# Reading a minibinder interface, swap by swap

Target, a Xanthobacter plasmid stabilization system protein: MAAVRSVKVHFTPVAQQDLAAILAYLRQHSPMGMRHVGSAIQQTIRLLAAEPFMGRPGVLPGTREFIVRGYPYIIAYEVDETRRELSIVSVIHTARQRP

Starting binder, 80 residues in four helices: MSELVREFFEYSGSPEITFEEYLEGFRGVGPEDLRFLLGEFREILAYNRRPQPIPSEESRREIVRKLERIIEEVERLLRQ

Predicted complex (target, then binder):
């Protein structure tokens, strides 16, 4: 059964740059980690496409935030119900490094 | 931009995952990361348990149920 009733996902230029930087860093330092982090980000975004309001209010007005499954990254996004779009605004590494 | 990054954007148009498939992805996450996530999900749950202007009350209750299941799964994994 196709879940085509979900919102369309769009990445802002900032979000594209954030993702590219994260993946490029991981490619150099942990190629297996890049695969896992990329998958975790994708799976989290797919969940948000099905449940756009699952997150919490973000730092910037009009944004929402949700944590990436299994890694210290936050997805900041906006919901446009009129256009049925979810715009990924940024992907942020949390400042907190947990041993 | 690497081929993997290009593939990421192309793949973002894929069908939604099921909620059960999302839950399965917590397997293999280390305990310290699970503890961090637990704190974050509990905060998101607390926000969503309060009445909100959006989404609808029915949708909010469903979100609460899903967040509770995420927390239950993370707690279960931490007990292993």
């Amino acid at each position: 059964m196709a879940a085509v009733r979900s919102v369309k996902v769009h990445f802002t230029p900032v979000a594209q740059q954030d993702l590219a930087a994260i993946l490029a860093y991981l490619r150099q330092h942990s190629p297996m980690g890049m695969r896992h982090v990329g998958s975790a980000i994708q799976q989290t975004i797919r969940l948000l496409a099905a449940e756009p309001f699952m997150g919490r209010p973000g730092v910037l007005p009009g944004t929402r935030e949700f944590i990436v499954r299994g890694y210290p990254y936050i997805i900041a996004y906006e919901v446009d119900e009129t256009r049925r779009e979810l715009s990924i605004v940024s992907v942020i590494h949390t400042a907190r490094q947990r041993p | 931009m690497s081929e993997l990054v290009r593939e990421f954007f192309e793949y973002s148009g894929s069908p939604e995952i099921t909620f059960e498939e999302y839950l399965e992805g917590f397997r293999g996450v280390g305990p310290e990361d699970l503890r961090f996530l637990l704190g974050e999900f509990r905060e998101i749950l607390a926000y969503n348990r309060r009445p909100q202007p959006i989404p609808s009350e029915e949708s909010r209750r469903e979100i609460v149920r899903k967040l509770e299941r995420i927390i239950e799964e993370v707690e279960r994994l931490l007990r292993q």

The site combines hydrophobic target residues (F11, L47, F53, M54, F66, I67), charged ones (R46, E51, R56, R69) and exposed loop backbone. All structures and binding outcomes here are predictions, with no measurements behind them.

Each mutant is built on the running best, initially the starting binder. Residues are the binder's unless marked as the target's.

## Helix 2 and the target's loops

Problem: F19 grazes target L47 and M54, E21 grazes target R69, I54 rests on target F53, and K66 salt-bridges target E51. Is F19L+E21Y+I54F+K66Y predicted to be beneficial, detrimental or neutral?

Solution: Strongly detrimental. No reliable pose emerges, so contacts cannot single out a culprit.

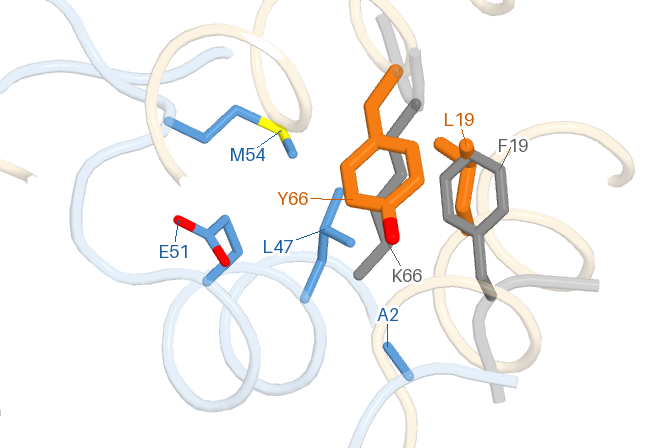
K66Y and F19L, with old side chains gray, new ones orange, and target residues including L47, E51 and M54 blue. The close-ups each come from a single predicted structure, whose polar contacts are dashed; a bond that most other predictions lack is treated as absent in the text.

Problem: F26 lies against target R69, and N48 hydrogen-bonds to the target's M54 backbone. Predicted gain, loss or no change from F26R+N48I?

Solution: A large loss, with no dependable pose. Arginine may repel target R69, and isoleucine's side chain cannot hydrogen-bond, but neither effect is isolated.

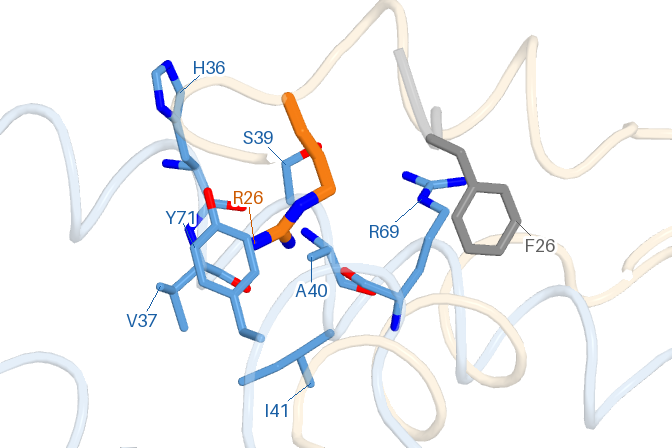
F26R, overlaid on the earlier pose, near target H36, R69 and Y71.

Problem: G25 brushes target R69, and V29 touches target G70. Is G25F+V29H predicted to bind worse than the running best?

Solution: Yes, far worse. Its placement is uncertain; larger side chains may crowd this target loop.

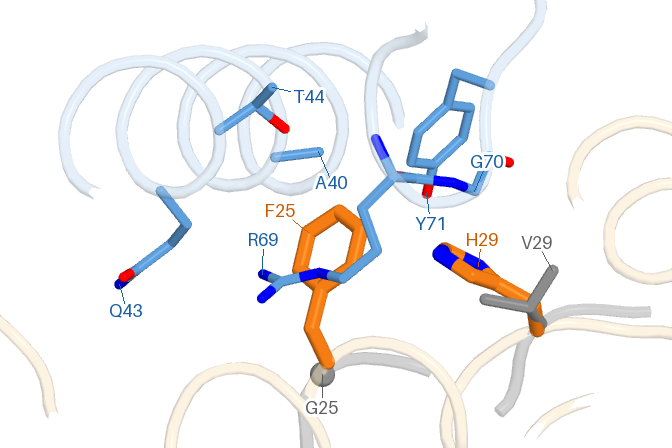
G25F+V29H, overlaid on the earlier pose, near target R69 and G70.

## Side chains near the target's backbone

Problem: In helix 1, F9 nestles against target F11, Q16 and L19. Is F9E expected to make the binder less sticky?

Solution: Yes, less sticky. E9 still touches target F11 and hydrogen-bonds to its backbone and to target Q16. Those bonds probably cannot repay losing a ring and placing a charge on a greasy patch.

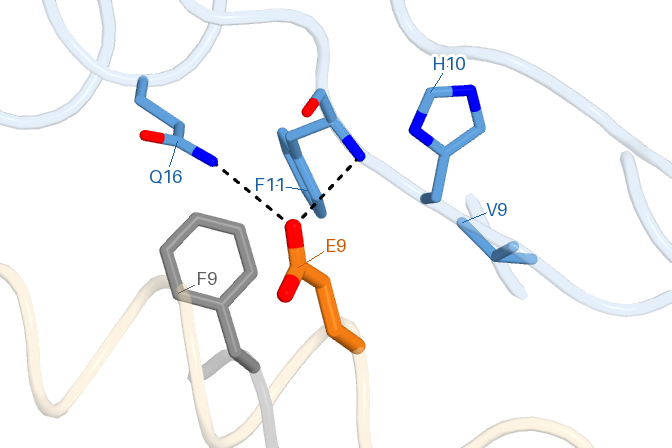
F9E near target F11 and Q16, with the old binder overlaid on the new pose.

Problem: In helix 3, D33 only skims target G70. Does D33N reduce predicted affinity?

Solution: No, it raises it greatly, and this mutant becomes the running best. N33 hydrogen-bonds to the target's G70 backbone. An amide can donate a hydrogen bond where aspartate's carboxylate cannot, which likely explains the gain.

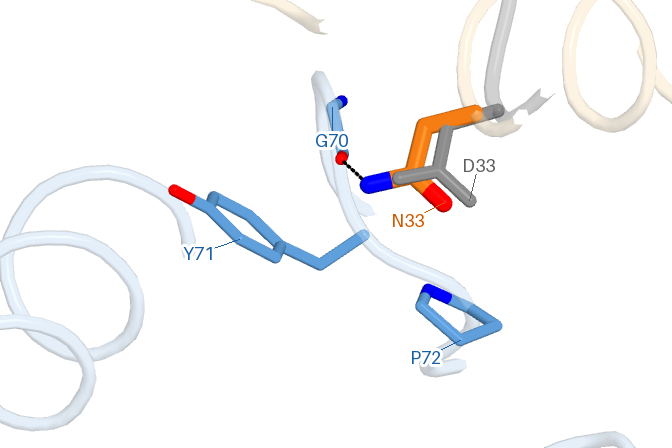
D33N beside target G70, Y71 and P72.

## Around the target's R46 and L47

Problem: P15 grazes target R46, and F19 target L47 and M54. Y22 contacts target L47 and R69, while K66 pairs with target E51 and touches target M54. Is P15W+F19I+Y22W+K66N predicted to hold on as well as before?

Solution: Yes, about as well, and it is not kept. W15 spreads over target V9, I45, R46 and A49, W22 adds a hydrogen bond to target T44, and N66 lacks the salt bridge. Gains and losses may cancel.

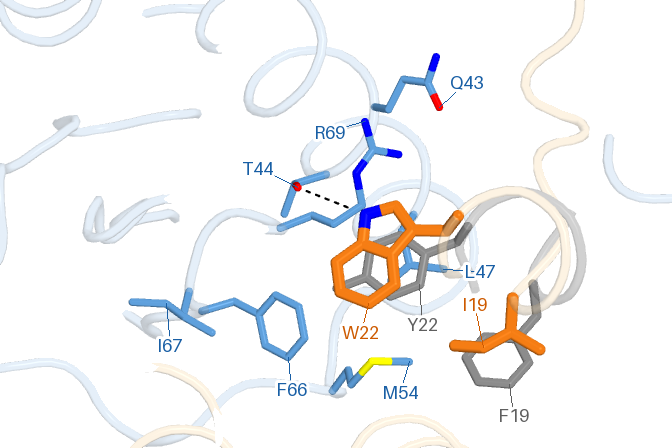
Y22W and F19I near target T44, L47 and R69.

Problem: I17 touches target Q43, R46 and L47, and F19 grazes target L47 and M54. G28 and E62 lack steady partners. Which prediction fits I17L+F19L+G28E+E62R: beneficial, detrimental or neutral?

Solution: Beneficial, and all four swaps carry forward. L17 adds a backbone-to-backbone hydrogen bond with target R46, and R62 salt-bridges target E51, while L19 and E28 make no lasting contact. Either new bond might help, but no swap earns individual credit.

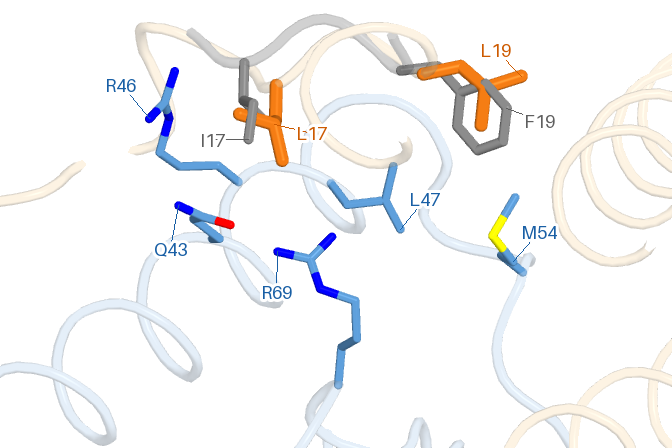
I17L and F19L near target Q43, R46 and L47.

Problem: In helix 2, P15 makes a backbone hydrogen bond to target R46, and T18 has no regular partner. Does P15L+T18I bring a computed gain, loss or no change?

Solution: A large loss. The binder shifts, putting L15 on target A50 and I18 on target R46 and L47, while F9 leaves target L19. These contacts do not clearly explain so steep a drop.

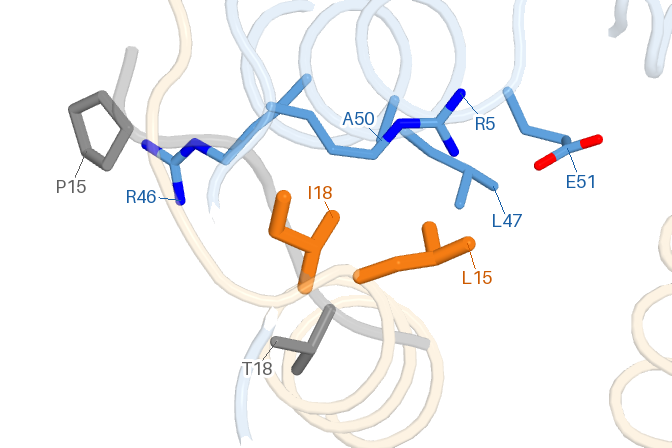
P15L+T18I near target R46, L47 and A50, with the old binder overlaid on the new pose.

Problem: P15Q replaces the same proline beside target R46. Is its modelled binding worse than the running best's?

Solution: No, they are comparable, and proline stays. Q15 keeps the hydrogen bond, presumably because a backbone bond does not require proline's side chain.

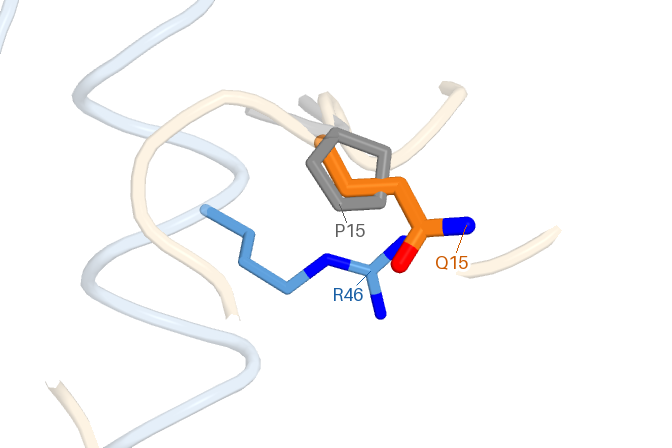
P15Q beside target R46.

Problem: The loop residue Y11 covers target V9, I45 and R46, while I54 now only brushes target F53 and R64. With Y11E+I54V, is the binder predicted to be less sticky?

Solution: No, about equally sticky, and neither swap is kept. E11 has no stable contact, and V54 rests on target F53. The tyrosine's packing seems dispensable or compensated.

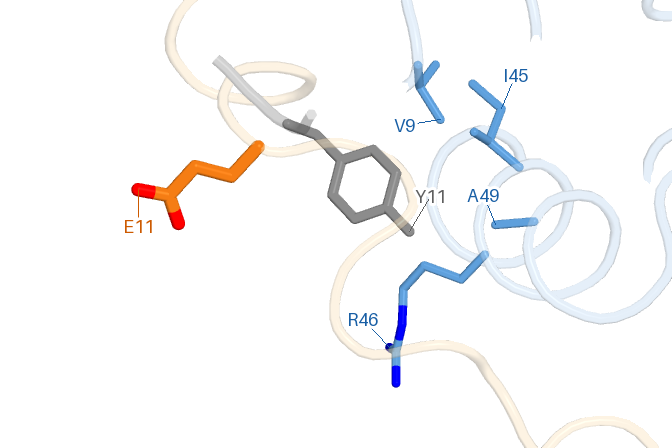
Y11E near target V9, I45 and R46.

Problem: P15 bonds to target R46, L23 grazes target R69, F26 lies against that same arginine, and R62 pairs with target E51. Does P15Y+L23F+F26I+R62Y lower computed affinity?

Solution: Yes, sharply, leaving no trustworthy pose. Three new rings may crowd the interface, or F26's ring may be missed; the causes cannot be separated.

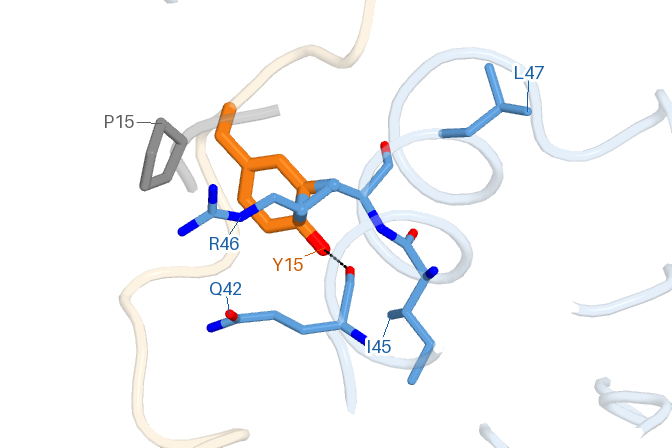
P15Y near target Q42, I45 and R46.

## Helix 3 and its neighbours

Problem: F8 contacts target L19, G38, I41 and Q42, and F36 target I67 and R98. I54 skims target F53 and R64, and R62 pairs with target E51. Is F8L+F36E+I54M+R62L expected to hold on as well as before?

Solution: No, far less well. E36 salt-bridges target R96 and M54 meets target F53, but L8 hardly reaches the target and L62 has no steady partner. Lost aromatic packing is a plausible cause.

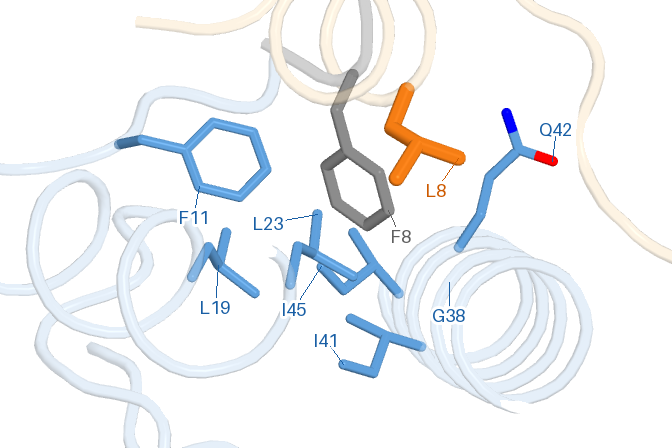
F8L near target L19, L23, I41 and Q42.

Problem: E21 grazes target R46, and N48 currently lacks a steady contact. Is the prediction for E21R+N48H beneficial, detrimental or neutral?

Solution: Neutral, so the running best stands. In a shifted pose, H48 hydrogen-bonds to the target's M54 backbone and R21 brushes target Q43 and R69. Helix 1 trades contacts, perhaps offsetting any benefit.

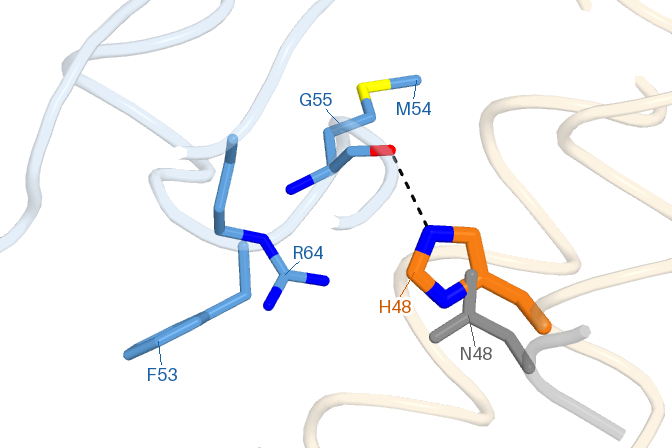
N48H near target F53, M54 and G55.

Problem: T18 has no regular partner, and L37 leans on target I67 and R69. Predicted gain, loss or no change from T18I+L37N?

Solution: A gain, giving a new running best. The pose shifts, I18 meets target R46 and L47, and N37 hydrogen-bonds to the backbone of target V68, G70 and Y71. An amide seems to suit this loop again. T18I also appears in an earlier losing pair, so its own contribution is unclear.

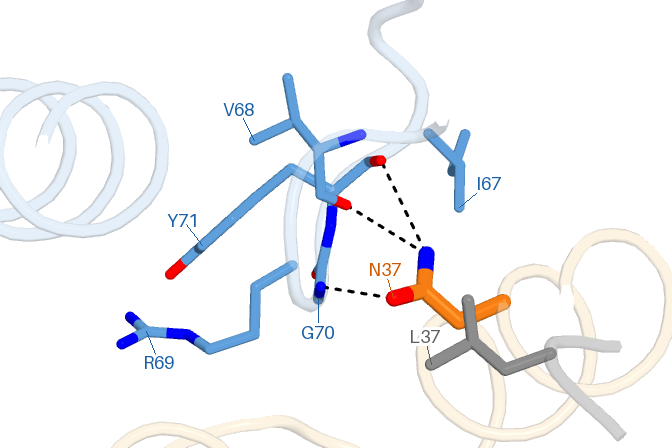
L37N beside target V68, G70 and Y71.

Problem: E40 salt-bridges target R56 and touches target I67, and Y47 covers target R56 and P57. P55 meets target F53, and I70 grazes target L47. Is E40M+Y47W+P55I+I70Y predicted to bind worse than the running best?

Solution: Yes, worse. M40 lies against target R56, F66, I67 and I74, and Y70 against target L47 and M54, while I55 stays on target F53. However, the salt bridge disappears and W47 retains only target P57. Extra packing may not repay a looser grip on target R56.

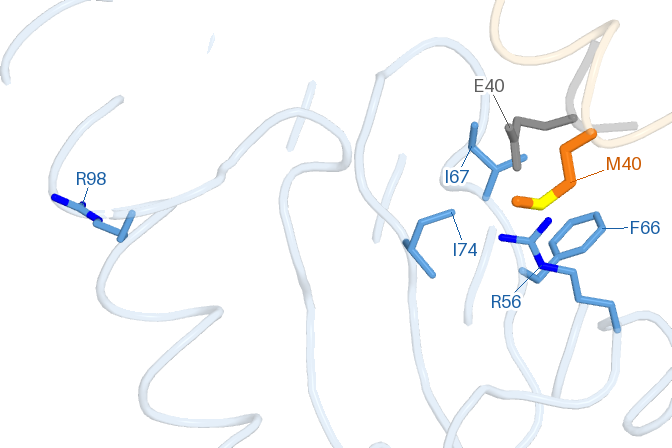
E40M among target R56, F66, I67 and I74.

Problem: S12 lacks a steady partner, N37 bonds to the backbone around target G70, E40 pairs with target R56, and I63 sits on target F53 and M54. Does S12E+N37F+E40Q+I63K make the modelled binder less sticky?

Solution: Yes, much less sticky, with no convincing pose. Likely contributors include losing N37's hydrogen bonds, neutralizing E40 and putting lysine on a hydrophobic patch.

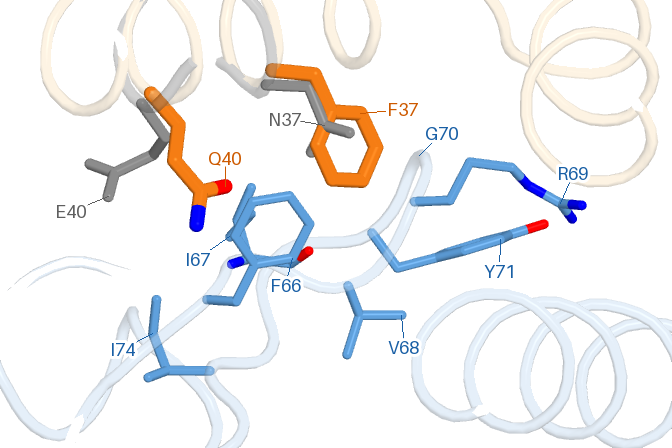
N37F and E40Q, overlaid on the earlier pose, near target I67, V68 and G70.

Problem: Y22 touches target Q43, T44, L47 and R69, and R62 in helix 4 salt-bridges target E51. Is Y22F+R62E predicted to keep its hold?

Solution: Yes, about as well, though it is not adopted. F22 retains target T44, L47 and R69, while E62 scarcely reaches target E51. Neither the hydroxyl nor this salt bridge appears essential.

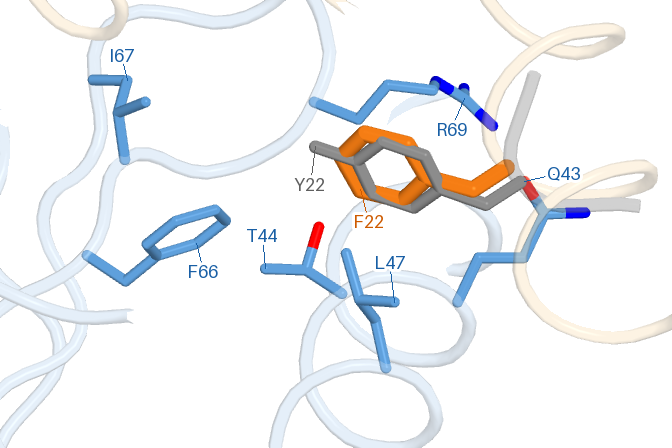
Y22F near target T44, L47 and R69.

## The whole interface

The best design carries I17L+T18I+F19L+G28E+D33N+L37N+E62R and is predicted to bind far better than the start, with a confidently modelled interface.

Final sequence: MSELVREFFEYSGSPELILEEYLEGFREVGPENLRFNLGEFREILAYNRRPQPIPSEESRRRIVRKLERIIEEVERLLRQ

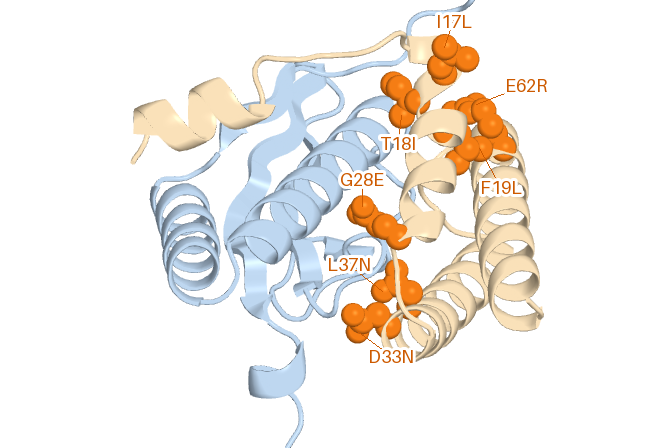
The final complex, with the target pale blue, the binder pale orange and changed side chains as orange spheres.

The predictions favor asparagine at binder positions 33 and 37, facing the backbone around target G70. D33N is the only gain isolated by a single swap, although in the final pose N33 simply rests against the loop while N37 supplies the hydrogen bonds.

Around these amides, the favored design places aromatic rings on the target: F8 on target Q42, F9 on target F11, Y22 and F26 on target R69, and F36 and F41 on target I67. Position 22 appears to accept other rings. Nonpolar I18 covers target L47, I44 meets target F66, and I63 and L67 cover target M54. Acidic E40 and E43 pair with target R56, whereas individual salt bridges to target E51 seem optional.

The predictions argue against glutamate at position 9. Less directly, since these swaps come in groups, they discourage removing the rings at 8, 26 and 36, adding bulk at 25 and 29, neutralizing 40, or charging 63. Added contacts alone do not ensure better predicted binding.